# Editing a nanobody against a viral A-type inclusion protein

The target is a viral A-type inclusion protein from Leeuwenhoekiella, possibly a single domain of it.

Target sequence: MNIFNKCLVVFACITLSASMSSCDANAALRDQYNTLFTEVIAIHDEIMPEMGKLTELQEQLQAQDSMTPAQQEILDKLKETDRSMMSWMHDFTDTYVKDRTPVAKMTAAELKENIEGLETELDEVKELRDFTNESIALAQKNLN

Starting nanobody, numbered sequentially like the target: EVQLVESGGGLVQAGGSLRLSCVASGILISEHVMAWYRQPPGNERDWVATIFGLFPAYADSVKGRFTVSRDNAKNTLYLQMNSLEPEDTATYYCWDQNNDIWGQGTLVTVSS

Modelled complex:
Amino acid sequence: MNIFNKCLVVFACITLSASMSSCDANAALRDQYNTLFTEVIAIHDEIMPEMGKLTELQEQLQAQDSMTPAQQEILDKLKETDRSMMSWMHDFTDTYVKDRTPVAKMTAAELKENIEGLETELDEVKELRDFTNESIALAQKNLN
Amino acid sequence: EVQLVESGGGLVQAGGSLRLSCVASGILISEHVMAWYRQPPGNERDWVATIFGLFPAYADSVKGRFTVSRDNAKNTLYLQMNSLEPEDTATYYCWDQNNDIWGQGTLVTVSS
């Protein structure tokens, strides 16, 4: 019965869930949220050094007296890459960065919704990385 | 356990610059989402800037004038404030989003 009395304290544990790890169902969800957020930003940080190359390649193509149709198409692809990156950062900031409810205060429903969203963002930022690398490689190949 | 201590506030003329610092202990700021908020006199706390990794984000009102950065070796978050205006007058707070921990604040007063 002493163990059963500890189960009756579960009501108080629910009201103090952030302070009791054995009763805190949201601790695992908060860890999952933080892990996904970190993974998304790690991919973004992988792309950021490459954005300087995007700018340089656009300048090189635009400095020519004329461009071939293939070079014009590559320039358009580089510009699309820049716009896609800026659009992604804007949307990610509005959804996951600006004026956020502290992770420690999110309900289970809020955490699950954000985790699903971050899983989608992870896929999107990986696609953005692949598109960025492809666009740079194509431009470098076609400038020589 | 977790402690954030802001400094660098003061009185500055419009058009001037200040650099705020937030020294952290009990966490590694490189592993957390860190932010600056400000509370103008008689108003609510407003978001200013956030940083995680190489990802900075800014409120529209401060874009191009303020820069958030950090020195991981010193475990310190910075806010460089340029082209200051009277509307920037506020108490500035450092925030650890992961733990929901705030610093004590540092007062910035911008005179016209």

All structures and binding effects here are computed estimates that only experiments could confirm.

## G53K

What happens when the binder's Gly53, in CDR2, becomes lysine?

Prediction: The modelled interface improves. Glycine only grazed the target's Ile41 and Asp45, whereas lysine packs against Ile41, although the binder's Phe55 loses contact with target Trp88. A long, positive side chain may suit this spot between a hydrophobic residue and an acidic one. G53K is carried forward.

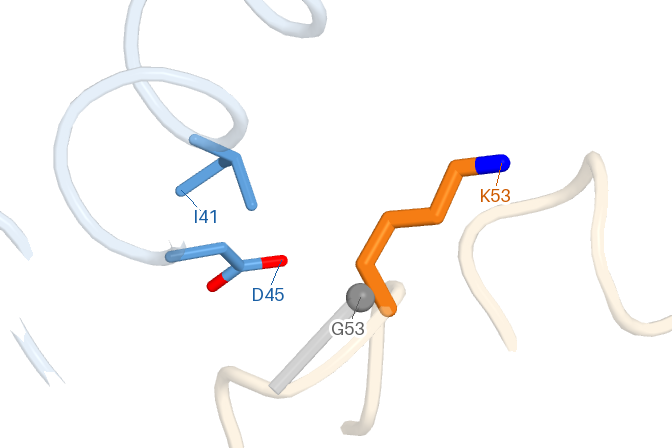
G53K near Ile41 and Asp45, with the old side chain gray, the new one orange and target residues blue. Here and below, any dashes link polar atoms that lie close in one sampled model; only those that persist from model to model count as bonds in the text.

## K53R

How does arginine compare at the same position?

Prediction: The modelled interface is essentially unchanged. Arginine merely brushes the target's Thr38, Ile41 and Asp45, so close packing on Ile41 may matter less than the length or charge it shares with lysine. Lys53 stays.

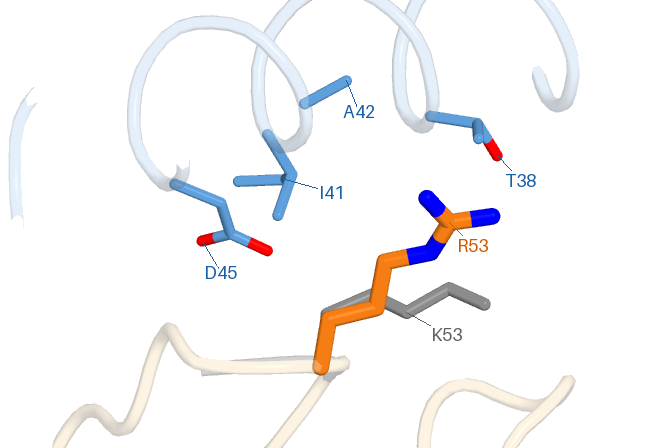
K53R with target Thr38, Ile41, Ala42 and Asp45.

## F55L/D100Y

What follows from leucine at 55 in CDR2 and tyrosine at 100 in CDR3?

Prediction: The modelled interface deteriorates sharply, with no reliable pose. The binder's Phe55 lay against the target's Ile41, His44, Met89 and Phe92, while its Asp100 packed on Pro102 and formed a salt bridge with Lys105. Shrinking the first and neutralizing the second could each be costly. Both edits are dropped.

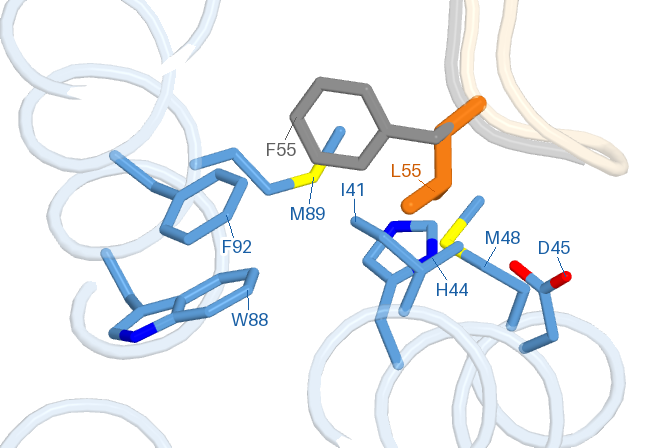
F55L, overlaid on the earlier pose, with target Ile41, His44, Met89 and Phe92.

## A57T/Q97R/D100M

How does the binder fare with threonine at 57 in CDR2, and arginine at 97 and methionine at 100 in CDR3?

Prediction: The modelled interface deteriorates severely, leaving the binder's placement uncertain. Its Ala57 packed on target Thr93, and its Gln97 lightly touched Tyr33, Arg100, Pro102 and Val103. Adding a positive charge while removing a negative one plausibly suits the target's Arg100 and Lys105 poorly. The variant is discarded.

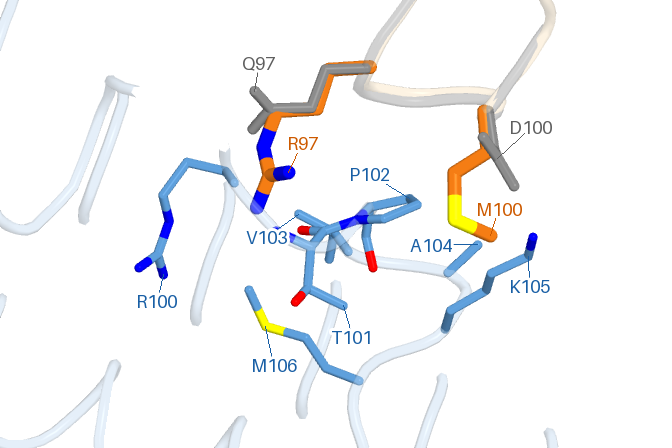
Q97R/D100M, overlaid on the earlier pose, with target Arg100, Pro102, Val103 and Lys105.

## T50Y/Q97E

What do tyrosine at 50 in CDR2 and glutamate at 97 do together?

Prediction: A large deterioration appears in the modelled interface. Tyr50 keeps threonine's contact with target Val97 and adds Phe37, and Glu97 forms a salt bridge with target Arg100. However, the binder's Val33 loses target Phe37, and its framework Trp47 loses target Asp99. The bulky ring may displace its neighbours. Neither edit is kept.

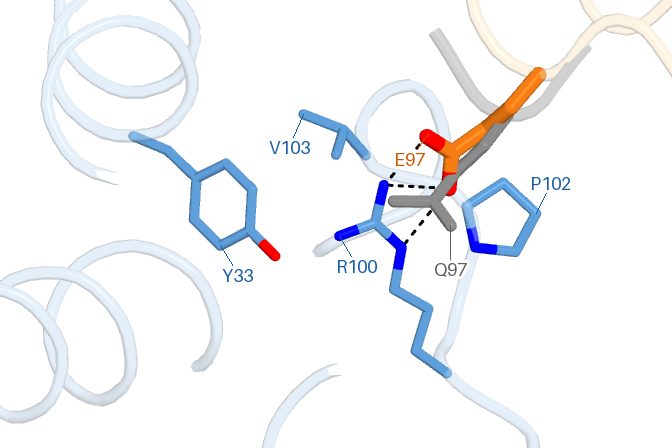
Q97E with target Tyr33, Arg100, Pro102 and Val103.

## L54I/F55H/D100E

What if CDR2 takes isoleucine at 54 and histidine at 55, with glutamate at 100?

Prediction: The modelled interface deteriorates greatly, and no dependable pose emerges. The binder's Leu54 packed on target Asp45 and hydrogen-bonded to it through its backbone. Histidine brings polarity to Phe55's largely hydrophobic site, and glutamate keeps Asp100's charge but lengthens its reach. Any of the three could be responsible, and all are dropped.

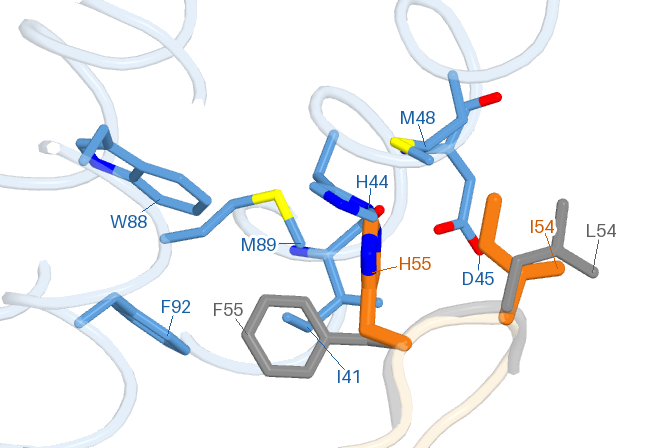
L54I/F55H, overlaid on the earlier pose, with target Ile41, His44, Asp45, Met89 and Phe92.

## T50I/F52S/N98Y

What comes of isoleucine at 50 and serine at 52 in CDR2, plus tyrosine at 98 in CDR3?

Prediction: The modelled interface deteriorates markedly, and the pose shifts. The binder's Phe52 covered the target's Phe37, Thr38 and Ile41, but serine instead hydrogen-bonds to Asp45. Tyr98 makes a backbone hydrogen bond to target Asn34, and Ile50 reaches Phe37, which binder Val33 again loses. The new contacts may not repay the lost aromatic packing. The variant is set aside.

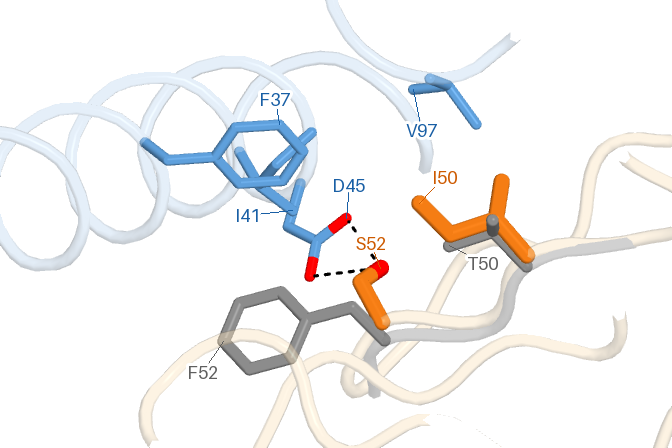
T50I/F52S with target Phe37, Ile41, Asp45 and Val97, the old binder overlaid on the new pose.

## F52M/F55L

What happens with methionine and leucine in place of CDR2's two phenylalanines?

Prediction: The modelled interface deteriorates steeply, without a trustworthy pose. Both replacements are hydrophobic, which suggests that the surface from target Phe37 to Phe92 also needs the size or flat shape of at least one ring. Both phenylalanines stay.

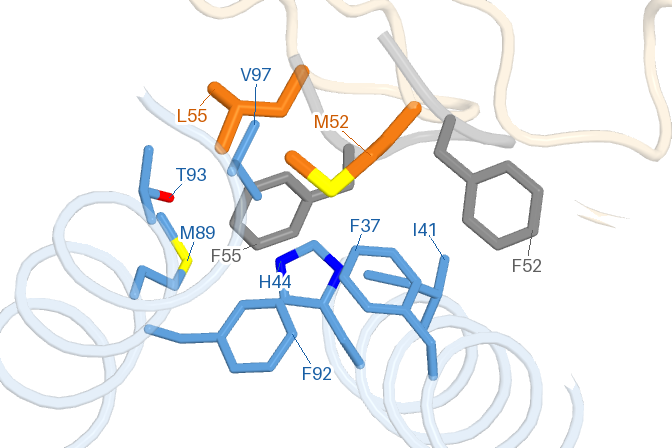
F52M/F55L with target Phe37, Ile41, His44, Met89 and Phe92.

## F52Y/F55Q

And with tyrosine at 52 and glutamine at 55?

Prediction: Here the modelled interface deteriorates heavily, and the pose is unresolved. Tyrosine preserves one ring, but glutamine offers a polar amide where the binder's Phe55 met target Met89 and Phe92, probably a poor match. The pair is dropped.

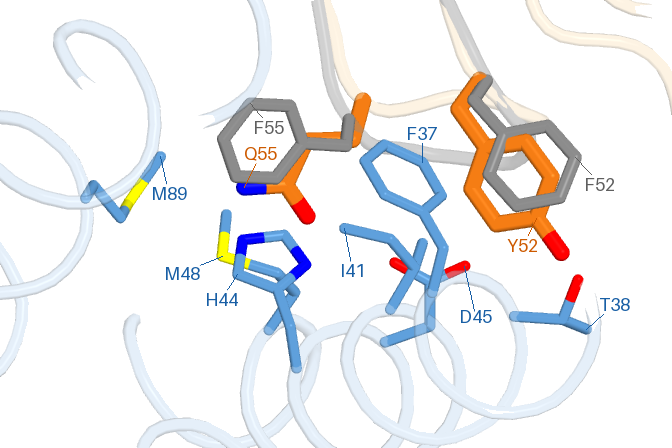
F52Y/F55Q, overlaid on the earlier pose, with target Phe37, Thr38, Ile41, His44 and Met89.

## L54M/A57V

How do methionine at 54 and valine at 57 affect the interface?

Prediction: The modelled interface deteriorates substantially. Met54 still packs on target Asp45 but lacks leucine's backbone hydrogen bond. Val57 touches target Val97 as well as Thr93, while binder Lys53 comes off Ile41. Together these changes suggest that CDR2 sits less well. Neither edit is retained.

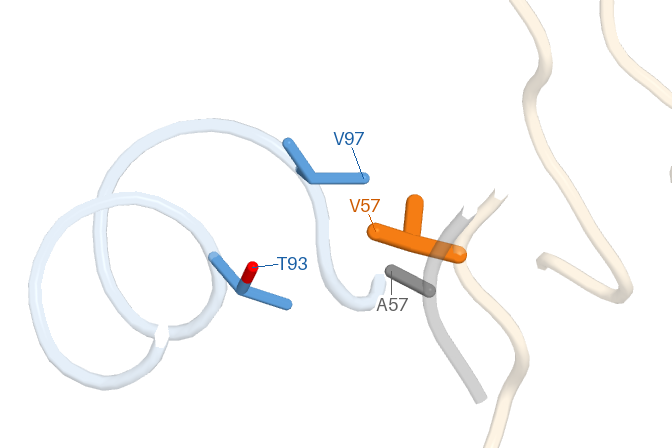
A57V with target Thr93 and Val97.

## F52Y/F55L

What if tyrosine at 52 is paired with leucine at 55?

Prediction: The result is a major deterioration of the modelled interface. Tyr52 still packs on target Phe37 and Ile41, and hydrogen-bonds to Thr38. Leu55 retains His44 and Phe92 and adds Thr93, but gives up Ile41 and Met89, and binder Leu54 loses its hydrogen bond to Asp45. Leucine may be too small to span this site. The variant is discarded.

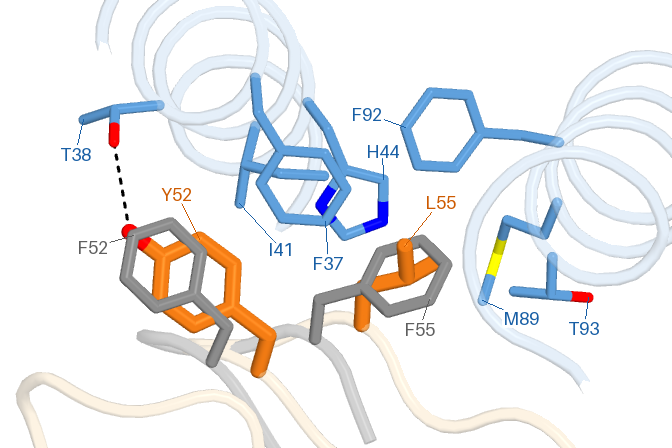
F52Y/F55L with target Phe37, Thr38, Ile41, His44, Met89, Phe92 and Thr93.

## F52L/L54N/D100E

What is the effect of leucine at 52, asparagine at 54 and glutamate at 100?

Prediction: The modelled interface deteriorates drastically, with no credible placement of the binder. The edits alter its partners for target Phe37, Asp45 and Lys105 at once, so the cause cannot be isolated. None is kept.

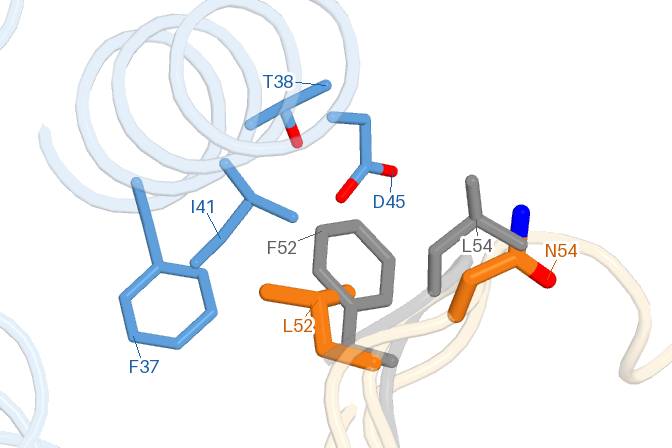
F52L/L54N, overlaid on the earlier pose, with target Phe37, Thr38, Ile41 and Asp45.

## T50W/L54K/Q97E

How do tryptophan at 50, lysine at 54 and glutamate at 97 fare?

Prediction: The modelled interface deteriorates sharply, and its geometry is uncertain. Lys54 and Glu97 could in principle complement the target's Asp45 and Arg100, but tryptophan may overcrowd the space where binder Thr50 met target Val97. The best design so far still carries only G53K.

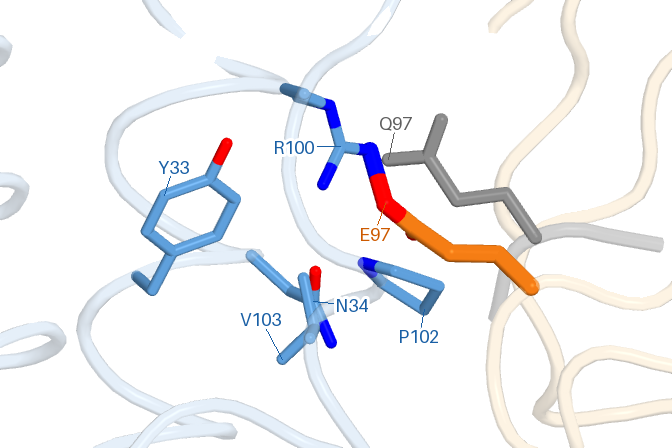
Q97E with target Tyr33, Asn34, Arg100, Pro102 and Val103.

## W95D/N98Q

What happens when CDR3 takes aspartate at 95 and glutamine at 98?

Prediction: The modelled interface improves. The binder's Trp95 packed on target Pro102, whereas Asp95 makes no lasting contact. Asn98 only skimmed target Asn34, but the longer Gln98 hydrogen-bonds to it, packs on Val103 and forms a backbone-to-backbone hydrogen bond with Ala104.

The binder's Val33 and Gln97 also engage target Arg100, and its Tyr37 hydrogen-bonds to target Asp99. CDR3 appears to settle against the target, though either edit could be the cause. Both are carried forward.

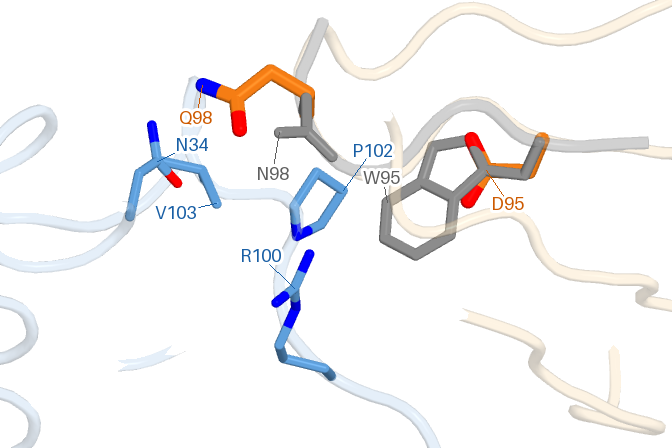
W95D/N98Q with target Asn34, Arg100, Pro102 and Val103.

## F52L/Q97R/Q98I

What follows from leucine at 52, arginine at 97 and isoleucine at 98?

Prediction: The modelled interface deteriorates severely, and no pose can be assigned with confidence. The binder's Gln97 and Gln98 had been hydrogen-bonding to target Asn34, Arg100, Val103 and Ala104. Arginine may repel Arg100, isoleucine has no side-chain hydrogen bonds to offer, and Phe52's ring is gone too. All three edits are dropped.

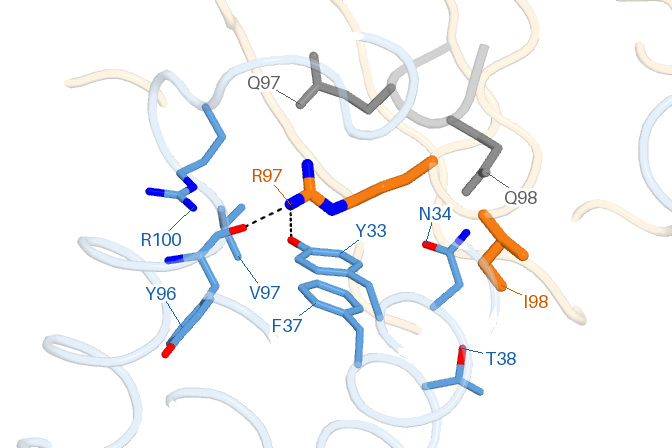
Q97R/Q98I with target Tyr33, Asn34, Phe37 and Arg100.

## I29V/T50S/P56I

What do valine at 29 in CDR1, and serine at 50 and isoleucine at 56 in CDR2, bring?

Prediction: An improvement appears in the modelled interface. Position 29 has no stable target contact before or after. Ser50 eases away from target Val97, and Ile56 grazes Met89 where proline made no steady contact. The binder's Phe55 gains packing on Met89 and Val97, although its Tyr37 and Trp47 lose target Asp99. A smaller residue at 50, or a loop freed of proline, may let Phe55 seat better. All three edits are kept.

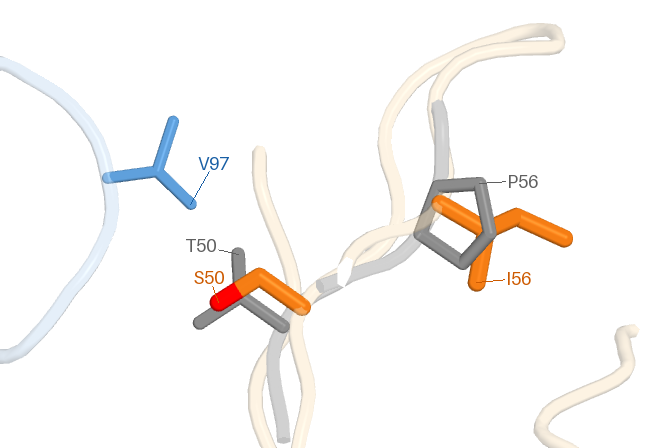
T50S/P56I with target Val97.

## The resulting design

The best design overall carries I29V/T50S/G53K/P56I/W95D/N98Q. Its modelled interface is confidently placed and greatly improved over the start.

Final sequence: EVQLVESGGGLVQAGGSLRLSCVASGILVSEHVMAWYRQPPGNERDWVASIFKLFIAYADSVKGRFTVSRDNAKNTLYLQMNSLEPEDTATYYCDDQQNDIWGQGTLVTVSS

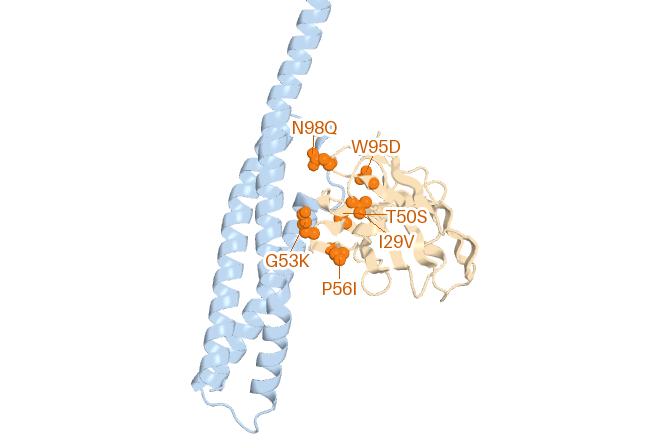
The final complex, with the target pale blue, the binder pale orange and side chains that differ from the start as orange spheres.

## What this target wants

On the target's helices, the predictions favor two phenylalanines: binder Phe52 against Phe37 and Ile41, and Phe55 against Ile41, His44, Met89, Phe92 and Val97. Between them, they favor lysine or arginine at 53, and Leu54 with its backbone bonded to target Asp45. Small binder residues at 50 and 57 appear to suit the surface near target Thr93 and Val97.

Along the target's Arg100 to Lys105 stretch, they favor hydrogen-bonding glutamines at binder positions 97 and 98, and Asp100 paired with target Lys105.

The predictions argue against replacing either phenylalanine, Leu54 or Asp100, adding bulk at 50 or 57, or placing a charge at 97. Those edits always came in combinations, so each individual warning remains an inference.